# Side-chain swaps in a minibinder against NADH dehydrogenase I subunit F

The target was bacterial NADH dehydrogenase I subunit F, or possibly one domain of it.

Target sequence: MKLAKYQEGLNALCFVDLLSLKNPSLRVKLDKSKNYNISCIEDKNLKASFCKCEIASVPFVLALLCKMSMDEFDDLDEGYLSAESCFGEEEALEILEFLKEAKCIIFDENLYQHKDFENIKYFLEKLCHKFNLLLICSNENEENLSIQNSFNALLELDNFDGTIIMQVPLRDKNLHCSSSFALIAKVKDEDKINLKINTQEFTTIVKINHDLKGTVALFDYESAGFAFSKAQVKVIK

Starting binder sequence: SSRFEEAAKTPENALAAVASARPEEEPEGLRATEELARGLSEEEKLRLRRLLRDEYSELIPNREYAKKIWRILSRK

Structure prediction before any mutation:
């Protein structure tokens, strides 16, 4: 399947976490269309209706949309798909109605690092074919996407309990965390901390962002992996 | 009686009680959720699922417990 580049005026269904930070020029172009964004984090700078889902749950959201619009997926367990994503039948019906007037789906470039990306690609292609949609990556690369002839059993989501870091471009190298993150991590605004993410370690300063919800913090660092990771946090005296 | 039974005066109070369960209370919390769901209309279950997602999910440290509550509230 060939990926397209976004053109102004195309109504878009987005699966992108904080698009306004990842691609500001695309965010501006979306101001001229009617859009939905399905994400675990509300993007208040994106002109889109927001539908919340769980971290990394995109394959379950997509599978639910496929199940509710295509007979070939009738054997999928709606209750399971909904529970894994916290994205219910009522939300799915709203999205399916919007897809009748949509022109494209925009997916997060970080989904290439999702362990179930093969299923994500399969379901995206099915929805784009069903609703006659362009498929666009958030980085607007126009590469060919290799898609399997069938889907595999949906892979179990990783555990995202506790203090979670989202890798995203920022203006600084501070840890921008929610109040909930700060409470769980036992940190205060302006604390100097050691931050361990997978095999990487950092020293940074805490900045509490009162507009950010969930047990999530934003941090700009180099990562080859999925954007969301558990972190170990220690205050430096 | 358990604190789940005492909280069951309203659907919202019952949800708040099960969402605040300590790890050792989670099996009883799931049983209480099953009993709660049996008495609810589809509209009430939808309201509770949205409340769970929007208000309580970030406060429940065990995501698998939260997903099980959601699944019980999703049964028709």
């Amino acid at each position: 399947m060939k990926l397209a580049k976004y053109q102004e005026g195309l109504n878009a269904l987005c699966f992108v976490d904080l698009l306004s930070l990842k691609n500001p020029s695309l965010r501006v172009k979306l101001d001229k269309s009617k859009n939905y964004n399905i994400s675990c984090i509300e993007d208040k700078n994106l002109k889109a209706s927001f539908c919340k889902c769980e971290i990394a749950s995109v394959p379950f959201v997509l599978a639910l949309l496929c199940k509710m619009s295509m007979d070939e997926f009738d054997d999928l367990d709606e209750g399971y798909l909904s529970a894994e994503s916290c994205f219910g039948e009522e939300e799915a019906l709203e999205i399916l109605e919007f897809l009748k007037e949509a022109k494209c789906i925009i997916f997060d470039e970080n989904l290439y690092q999702h362990k179930d990306f093969e299923n994500i690609k399969y379901f995206l292609e099915k929805l784009c074919h069903k609703f006659n949609l362009l498929l666009i990556c958030s980085n607007e690369n126009e590469e060919n996407l290799s898609i399997q002839n069938s889907f595999n059993a949906l892979l179990e989501l990783d555990n995202f309990d506790g203090t979670i870091i989202m890798q995203v471009p920022l203006r600084d190298k501070n840890l921008h965390c929610s109040s909930s993150f700060a409470l769980i991590a036992k940190v205060k605004d302006e604390d100097k901390i050691n931050l361990k993410i997978n095999t990487q370690e950092f020293t940074t300063i805490v900045k509490i962002n009162h507009d950010l919800k969930g047990t999530v913090a934003l941090f700009d660092y180099e990562s080859a992996g999925f954007a969301f990771s558990k972190a170990q946090v220690k205050v430096i005296k | 009686s358990s604190r789940f039974e005492e909280a069951a005066k309203t659907p919202e109070n019952a949800l708040a009680a099960v969402a605040s369960a300590r790890p050792e209370e989670e099996p009883e919390g799931l049983r209480a959720t099953e009993e709660l769901a049996r008495g609810l209309s589809e509209e009430e279950k939808l309201r509770l699922r949205r409340l769970l997602r929007d208000e309580y999910s970030e406060l429940i440290p065990n995501r698998e417990y939260a997903k099980k509550i959601w699944r019980i509230l999703s049964r028709k």

All structures and binding outcomes were predicted by computer rather than measured.

## Variant 1: R49->E and R50->E

With R49->E and R50->E swapped in, the design ended up a far weaker predicted binder than the starting sequence, which remained the current lead. On binder helix 3, R49 had formed a salt bridge with target E90, and R50 with target E91. The variant could not be placed reliably on the target. Both charge reversals probably turned attraction into repulsion, although their separate costs were unknown.

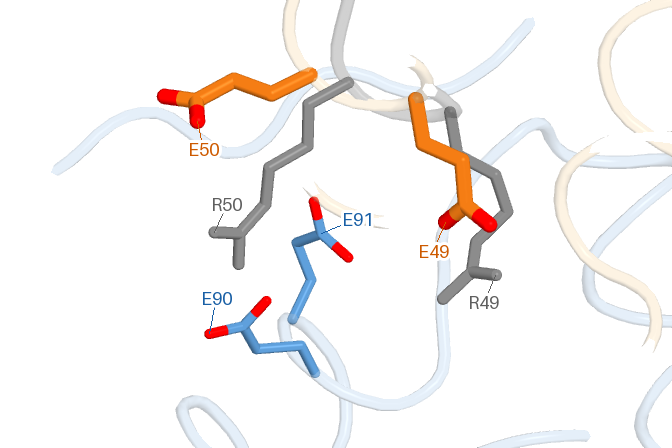
Binder swaps R49->E and R50->E beside target E90 and E91, with old side chains gray, new ones orange and target residues blue. Each close-up shows one of several predicted models, with close polar atoms joined by dashes; a bond that most other predictions lack is treated as absent in the text.

## Variant 2: R53->Y and K76->R

The pair R53->Y and K76->R was predicted to underperform the current lead. Binder R53, on helix 3, had rested against target K52 and paired with target E91, while the binder's terminal K76 had paired with target E89. No dependable binding geometry emerged. Arginine preserved the charge at position 76, so the charge lost at 53 seemed the likelier cause.

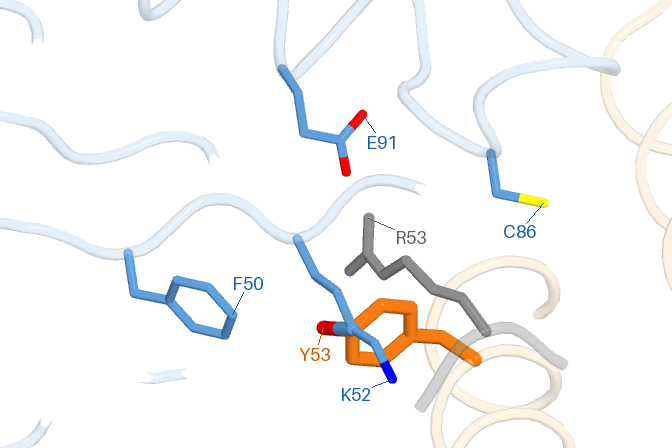
Binder swap R53->Y with target F50, K52, C86 and E91.

## Variant 3: R63->N

Incorporating R63->N was predicted to reduce affinity relative to the current lead. Binder R63, on helix 4, had formed a salt bridge with target E54, lain against target F160 and D161, and hydrogen-bonded to the latter through its own backbone. The new arrangement was uncertain, but asparagine, being short and neutral, could not have replaced the salt bridge.

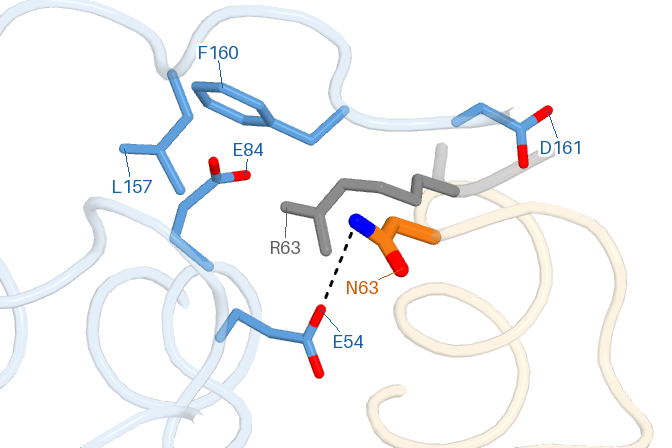
Binder swap R63->N with target E54, F160 and D161.

## Variant 4: R50->N and R53->H

Swapping in R50->N and R53->H was expected to leave the design a weaker binder than the current lead. Both helix 3 arginines had formed salt bridges with target E91. The modelled complex was too uncertain to interpret, but asparagine and a mostly uncharged histidine presumably left that glutamate without a positive partner.

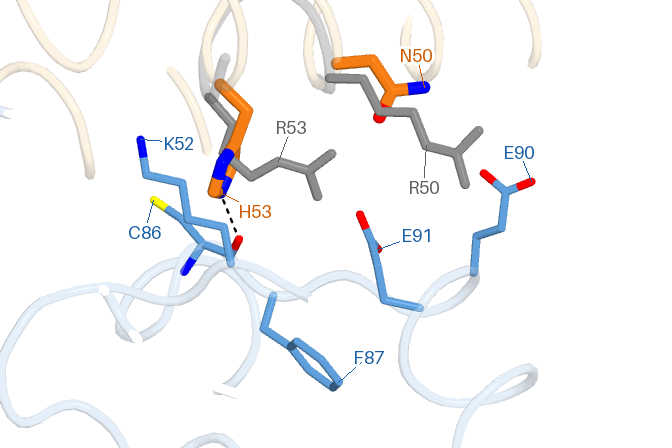
Binder swaps R50->N and R53->H with target K52, E90 and E91.

## Variant 5: R63->V

With R63->V in place, predicted binding ended up far weaker than that of the current lead, and no clear docking arrangement emerged. Valine had neither the charge to pair with target E54 nor arginine's reach toward target F160 and D161. Its branching near the backbone may also have strained binder helix 4.

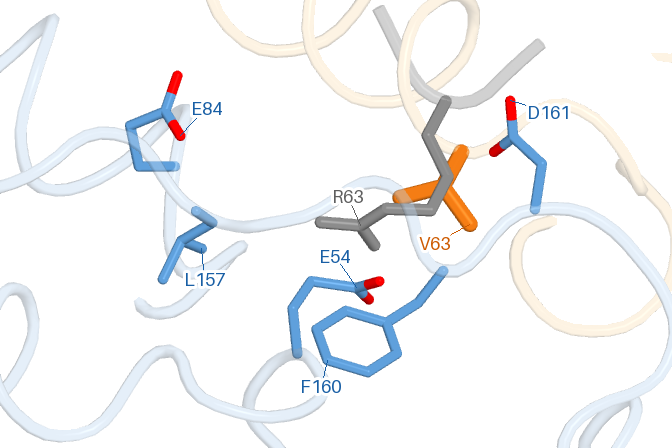
Binder swap R63->V with target E54, F160 and D161.

## Variant 6: R63->E

The swap R63->E fell far short of the current lead in computed binding. Its contacts could not be established, but it put a negative charge where the binder's arginine had met target E54 and D161. Repulsion from this acidic patch plausibly compounded the loss of the salt bridge.

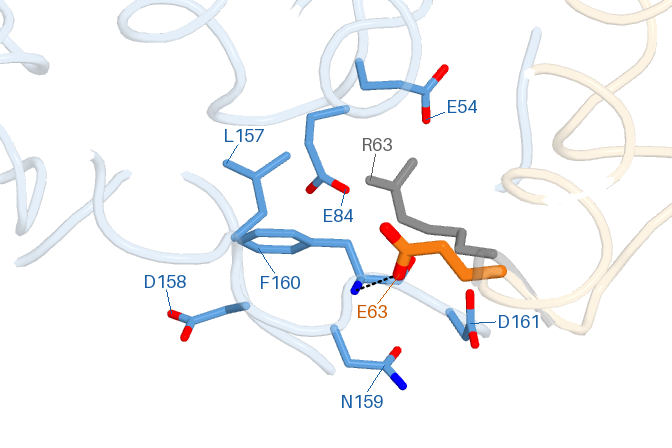
Binder swap R63->E with target E54, E84, D158, F160 and D161.

## Variant 7: N62->E and K67->Y

Incorporating N62->E and K67->Y sharply reduced predicted affinity compared with the current lead. Binder loop residue N62 had only grazed target D161, whereas binder K67, on helix 4, had lain against target E84 and formed a salt bridge with it. The variant had no trustworthy placement. Adding an acid near an aspartate, removing the lysine's charge, or both could have been responsible.

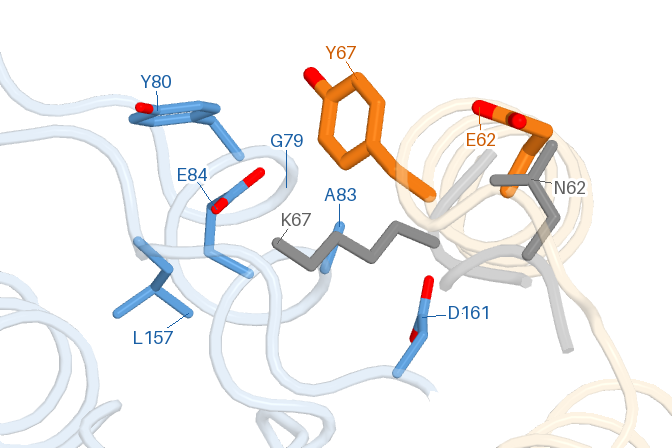
Binder swaps N62->E and K67->Y with target A83, E84, L157 and D161.

## Variant 8: K67->H and R71->M

Swapping in K67->H and R71->M left a far weaker predicted binder than the current lead. These helix 4 residues had formed salt bridges with target E84 and D77, respectively. The new contacts were unresolved, but removing two positive charges probably weakened attraction to the acidic surface. Neither swap's share of the loss could be separated.

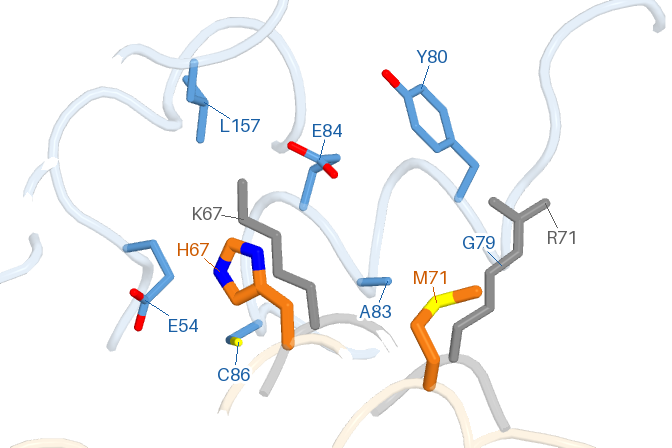
Binder swaps K67->H and R71->M with target E54, A83, E84 and C86.

## Variant 9: R38->A and E58->D

With R38->A and E58->D swapped in, the design ended up a stronger predicted binder than the current lead, and both swaps were carried forward. Binder position 38, on helix 2, made no persistent target contact before or after. On helix 3, binder E58 had touched target G214 and hydrogen-bonded to its backbone. The shorter D58 instead formed a salt bridge with target K52 and nestled against target K213 and G214.

Elsewhere, binder K67 gained contact with target E54 and C86. Binder R50 lost its salt bridge to target E91, and binder R63 and W70 lost their packing against target F160 and A83, respectively. The aspartate's new ion pair was a plausible source of the gain, although R38->A could have contributed indirectly.

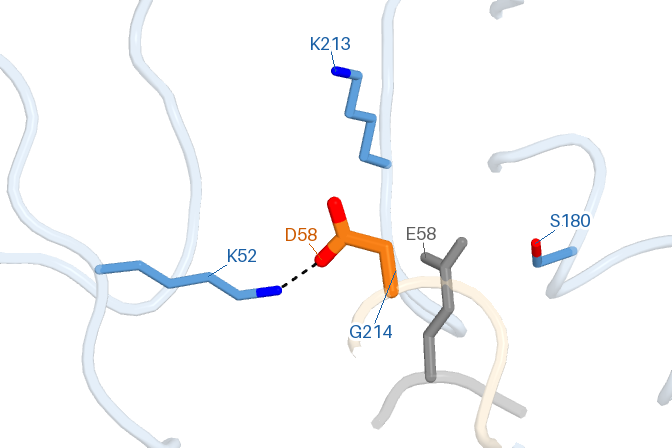
Binder swap E58->D with target K52, S180, K213 and G214.

## Variant 10: P61->T and W70->M

The combination of P61->T and W70->M was predicted to underperform the new lead by a wide margin. In that lead, binder loop residue P61 had shared a backbone hydrogen bond with target G162 and leaned on target I184. Binder W70, on helix 4, had hydrogen-bonded to target S82 and covered target C86 and F87. The variant's placement was unreliable. Losing tryptophan's broad ring and hydrogen bond donor, or proline's rigidity, could have explained the decline.

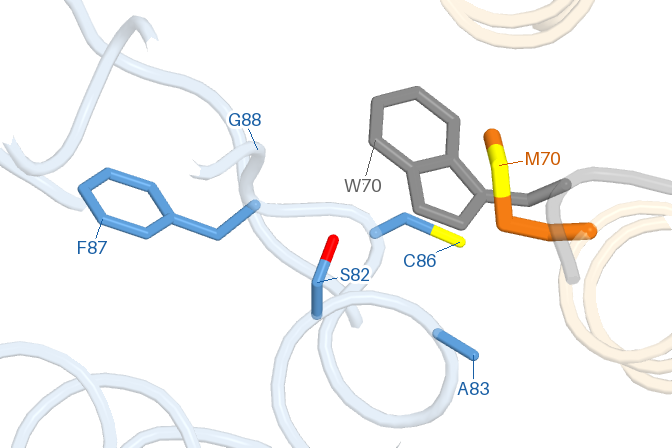
Binder swap W70->M with target S82, C86 and F87.

## Variant 11: R63->M and E64->Q

Incorporating R63->M and E64->Q put predicted affinity far below that of the current lead and gave no convincing complex. Binder R63 had still paired with target E54, while its neighbor E64 had only brushed target D161. Methionine kept much of arginine's length without its charge, suggesting that length was not enough, though the second swap complicated the comparison.

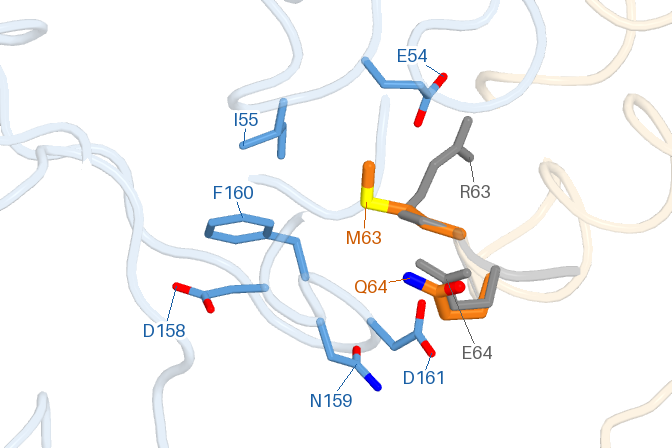
Binder swaps R63->M and E64->Q with target E54, F160 and D161.

## Variant 12: D58->E and R71->M

Swapping in D58->E and R71->M was expected to leave a weaker binder than the current lead. Binder E58 regained its hydrogen bond to the backbone of target G214 but lacked the salt bridge to target K52. Binder position 71 rested on target A83 as either arginine or methionine.

Binder R50 and W70 recovered their contacts with target E91 and A83, respectively, while binder P61 left target I184 and binder K67 left target E54 and C86. This partial reversal of variant 9 supported a preference for aspartate at 58, although the charge lost at 71 might also have mattered.

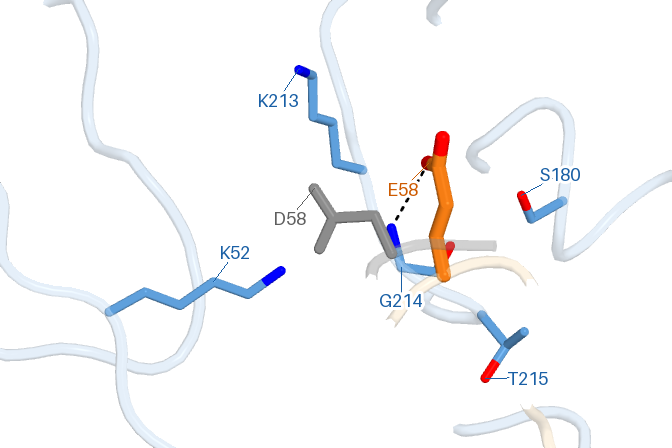
Binder swap D58->E with target K52, K213 and G214.

## Variant 13: E64->Q and S74->E

With E64->Q and S74->E on helix 4, the design was predicted to bind much like the current lead, and neither swap was kept. Binder position 64 still only skimmed target D161. Binder E74 turned serine's faint contact with target S82 into a hydrogen bond and also reached target G79. Binder W70 shifted from target F87 to A83, and binder K67 lost target C86, so gains and losses may have cancelled. The apparent tolerance of E64->Q pointed toward R63->M as the main liability in variant 11.

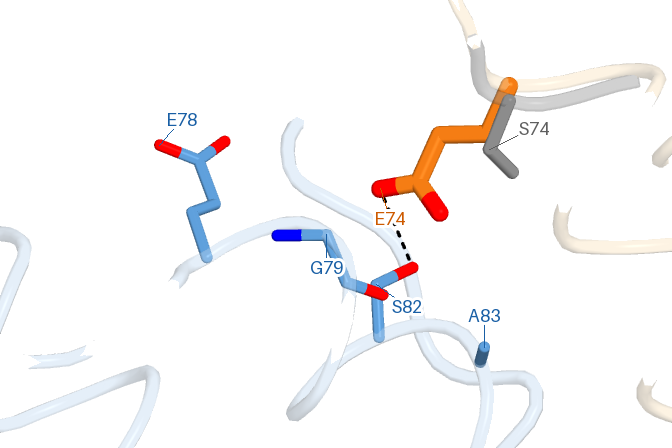
Binder swap S74->E with target E78, G79, S82 and A83.

## Variant 14: E64->P and R71->K

The pair E64->P and R71->K greatly underperformed the current lead in modelled binding. Binder P64 made fuller contact with target D161, binder K71 maintained contact with target A83, and binder R53 gained packing against target E91. However, binder P61 lost its hold on both target G162 and I184, and binder K67 lost target E54. Proline near the start of helix 4 may have displaced the preceding loop, but its effect was not isolated.

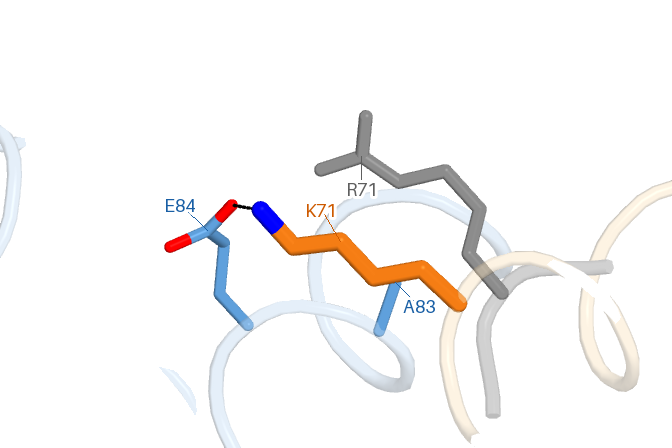
Binder swap R71->K with target A83 and E84.

## Variant 15: S57->A and P61->S

Incorporating S57->A and P61->S lowered predicted affinity relative to the current lead. Binder S57, on helix 3, had lightly touched target K52 and E54, whereas alanine made no lasting contact. Binder S61 lost the backbone hydrogen bond to target G162 and only grazed target D161, G162 and I184. A looser loop may have outweighed the restored contacts of binder R50 with target E91 and binder R63 with target F160.

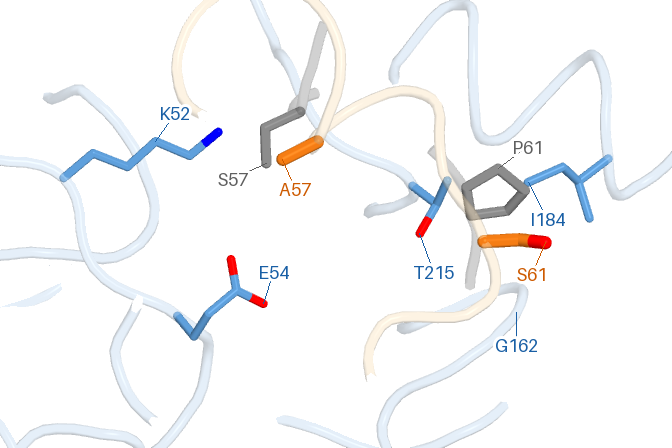
Binder swaps S57->A and P61->S with target K52, E54, G162 and I184.

## Variant 16: R31->E

Swapping in R31->E left a weaker predicted binder than the current lead. Neither residue at this helix 2 position consistently touched the target. Binder K67 lost target C86, while binder R50, R63 and W70 gained interactions with target E91, F160 and A83, respectively. These contacts did not explain the decline. Reduced helix stability or a more negative overall charge were possible causes.

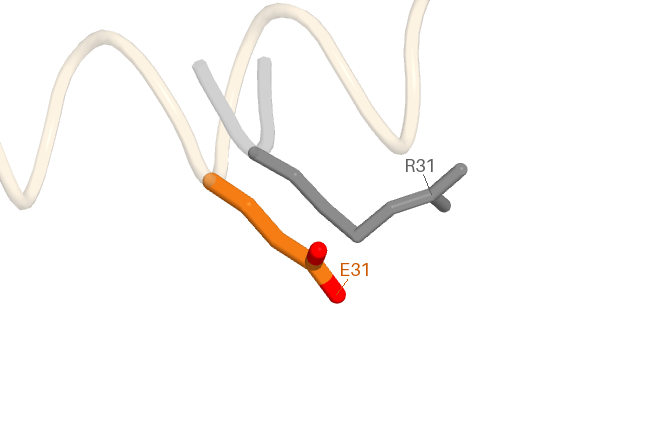
Binder swap R31->E, with no target residue near enough to be drawn.

## Variant 17: A66->V

With A66->V swapped in, the design ended up a far stronger predicted binder than the current lead and replaced it. On helix 4, binder A66 had made glancing contact with target C86, and valine lightly touched both target C86 and E54. So small a change in contacts did not account for the size of the gain. The larger hydrophobic side chain may have filled a gap or steadied neighboring interface residues.

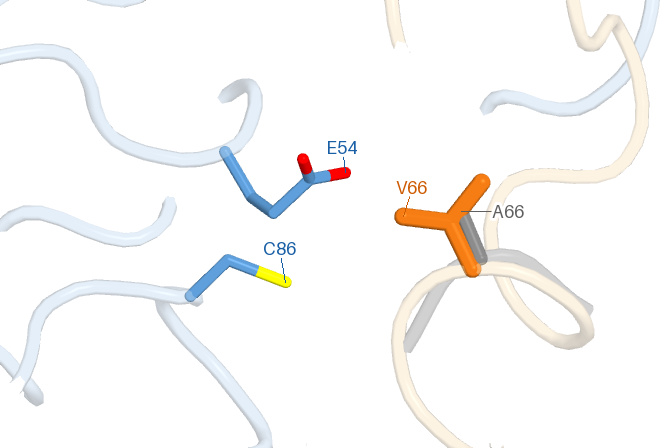
Binder swap A66->V with target E54 and C86.

## Variant 18: P61->K

The swap P61->K was predicted to underperform the current lead, which now carried V66. Binder K61 preserved both the backbone hydrogen bond to target G162 and the packing against target I184, so the contacts offered no explanation. Proline's ring may have held the loop in a suitable shape that flexible lysine maintained less well.

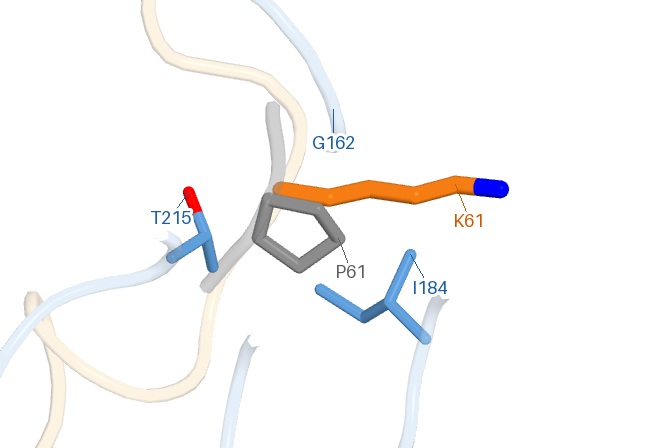
Binder swap P61->K with target G162, I184 and T215.

## The final design and the target's preferences

The best design was variant 17, which carried R38->A, E58->D and A66->V. It had a confidently modelled interface and was predicted to bind far better than the starting sequence.

Final binder sequence: SSRFEEAAKTPENALAAVASARPEEEPEGLRATEELAAGLSEEEKLRLRRLLRDEYSDLIPNREYVKKIWRILSRK

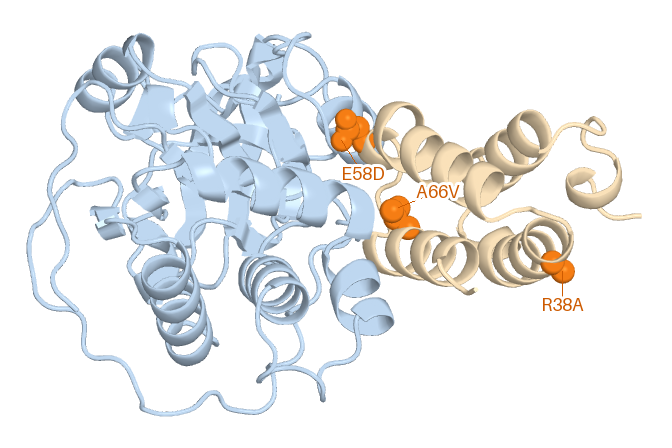
The final complex, with the target pale blue, the binder pale orange and the side chains from R38->A, E58->D and A66->V as orange spheres.

The predictions favored long, positive side chains facing the target's acids: binder R49 against target E90, binder R53 against target E91, binder R63 against target E54, and binder K67 against target E84. The evidence was clearest for R63, where every single swap lowered predicted affinity. Opposite target K52, a short acid at binder position 58 appeared preferable, although it was never tested alone.

Packing completed the interface. The predictions favored valine over alanine at binder position 66, and proline at 61 beside target G162 and I184. They were also consistent with keeping the large aromatic binder W70 over target C86 and F87. Binder L46, never varied, rested on target E90, and binder R71 on target A83.

The changes to avoid, according to the predictions, were neutralizing or reversing the interface's positive charges, replacing binder P61, reversing the charge of binder R31 and, more tentatively, placing proline at binder position 64.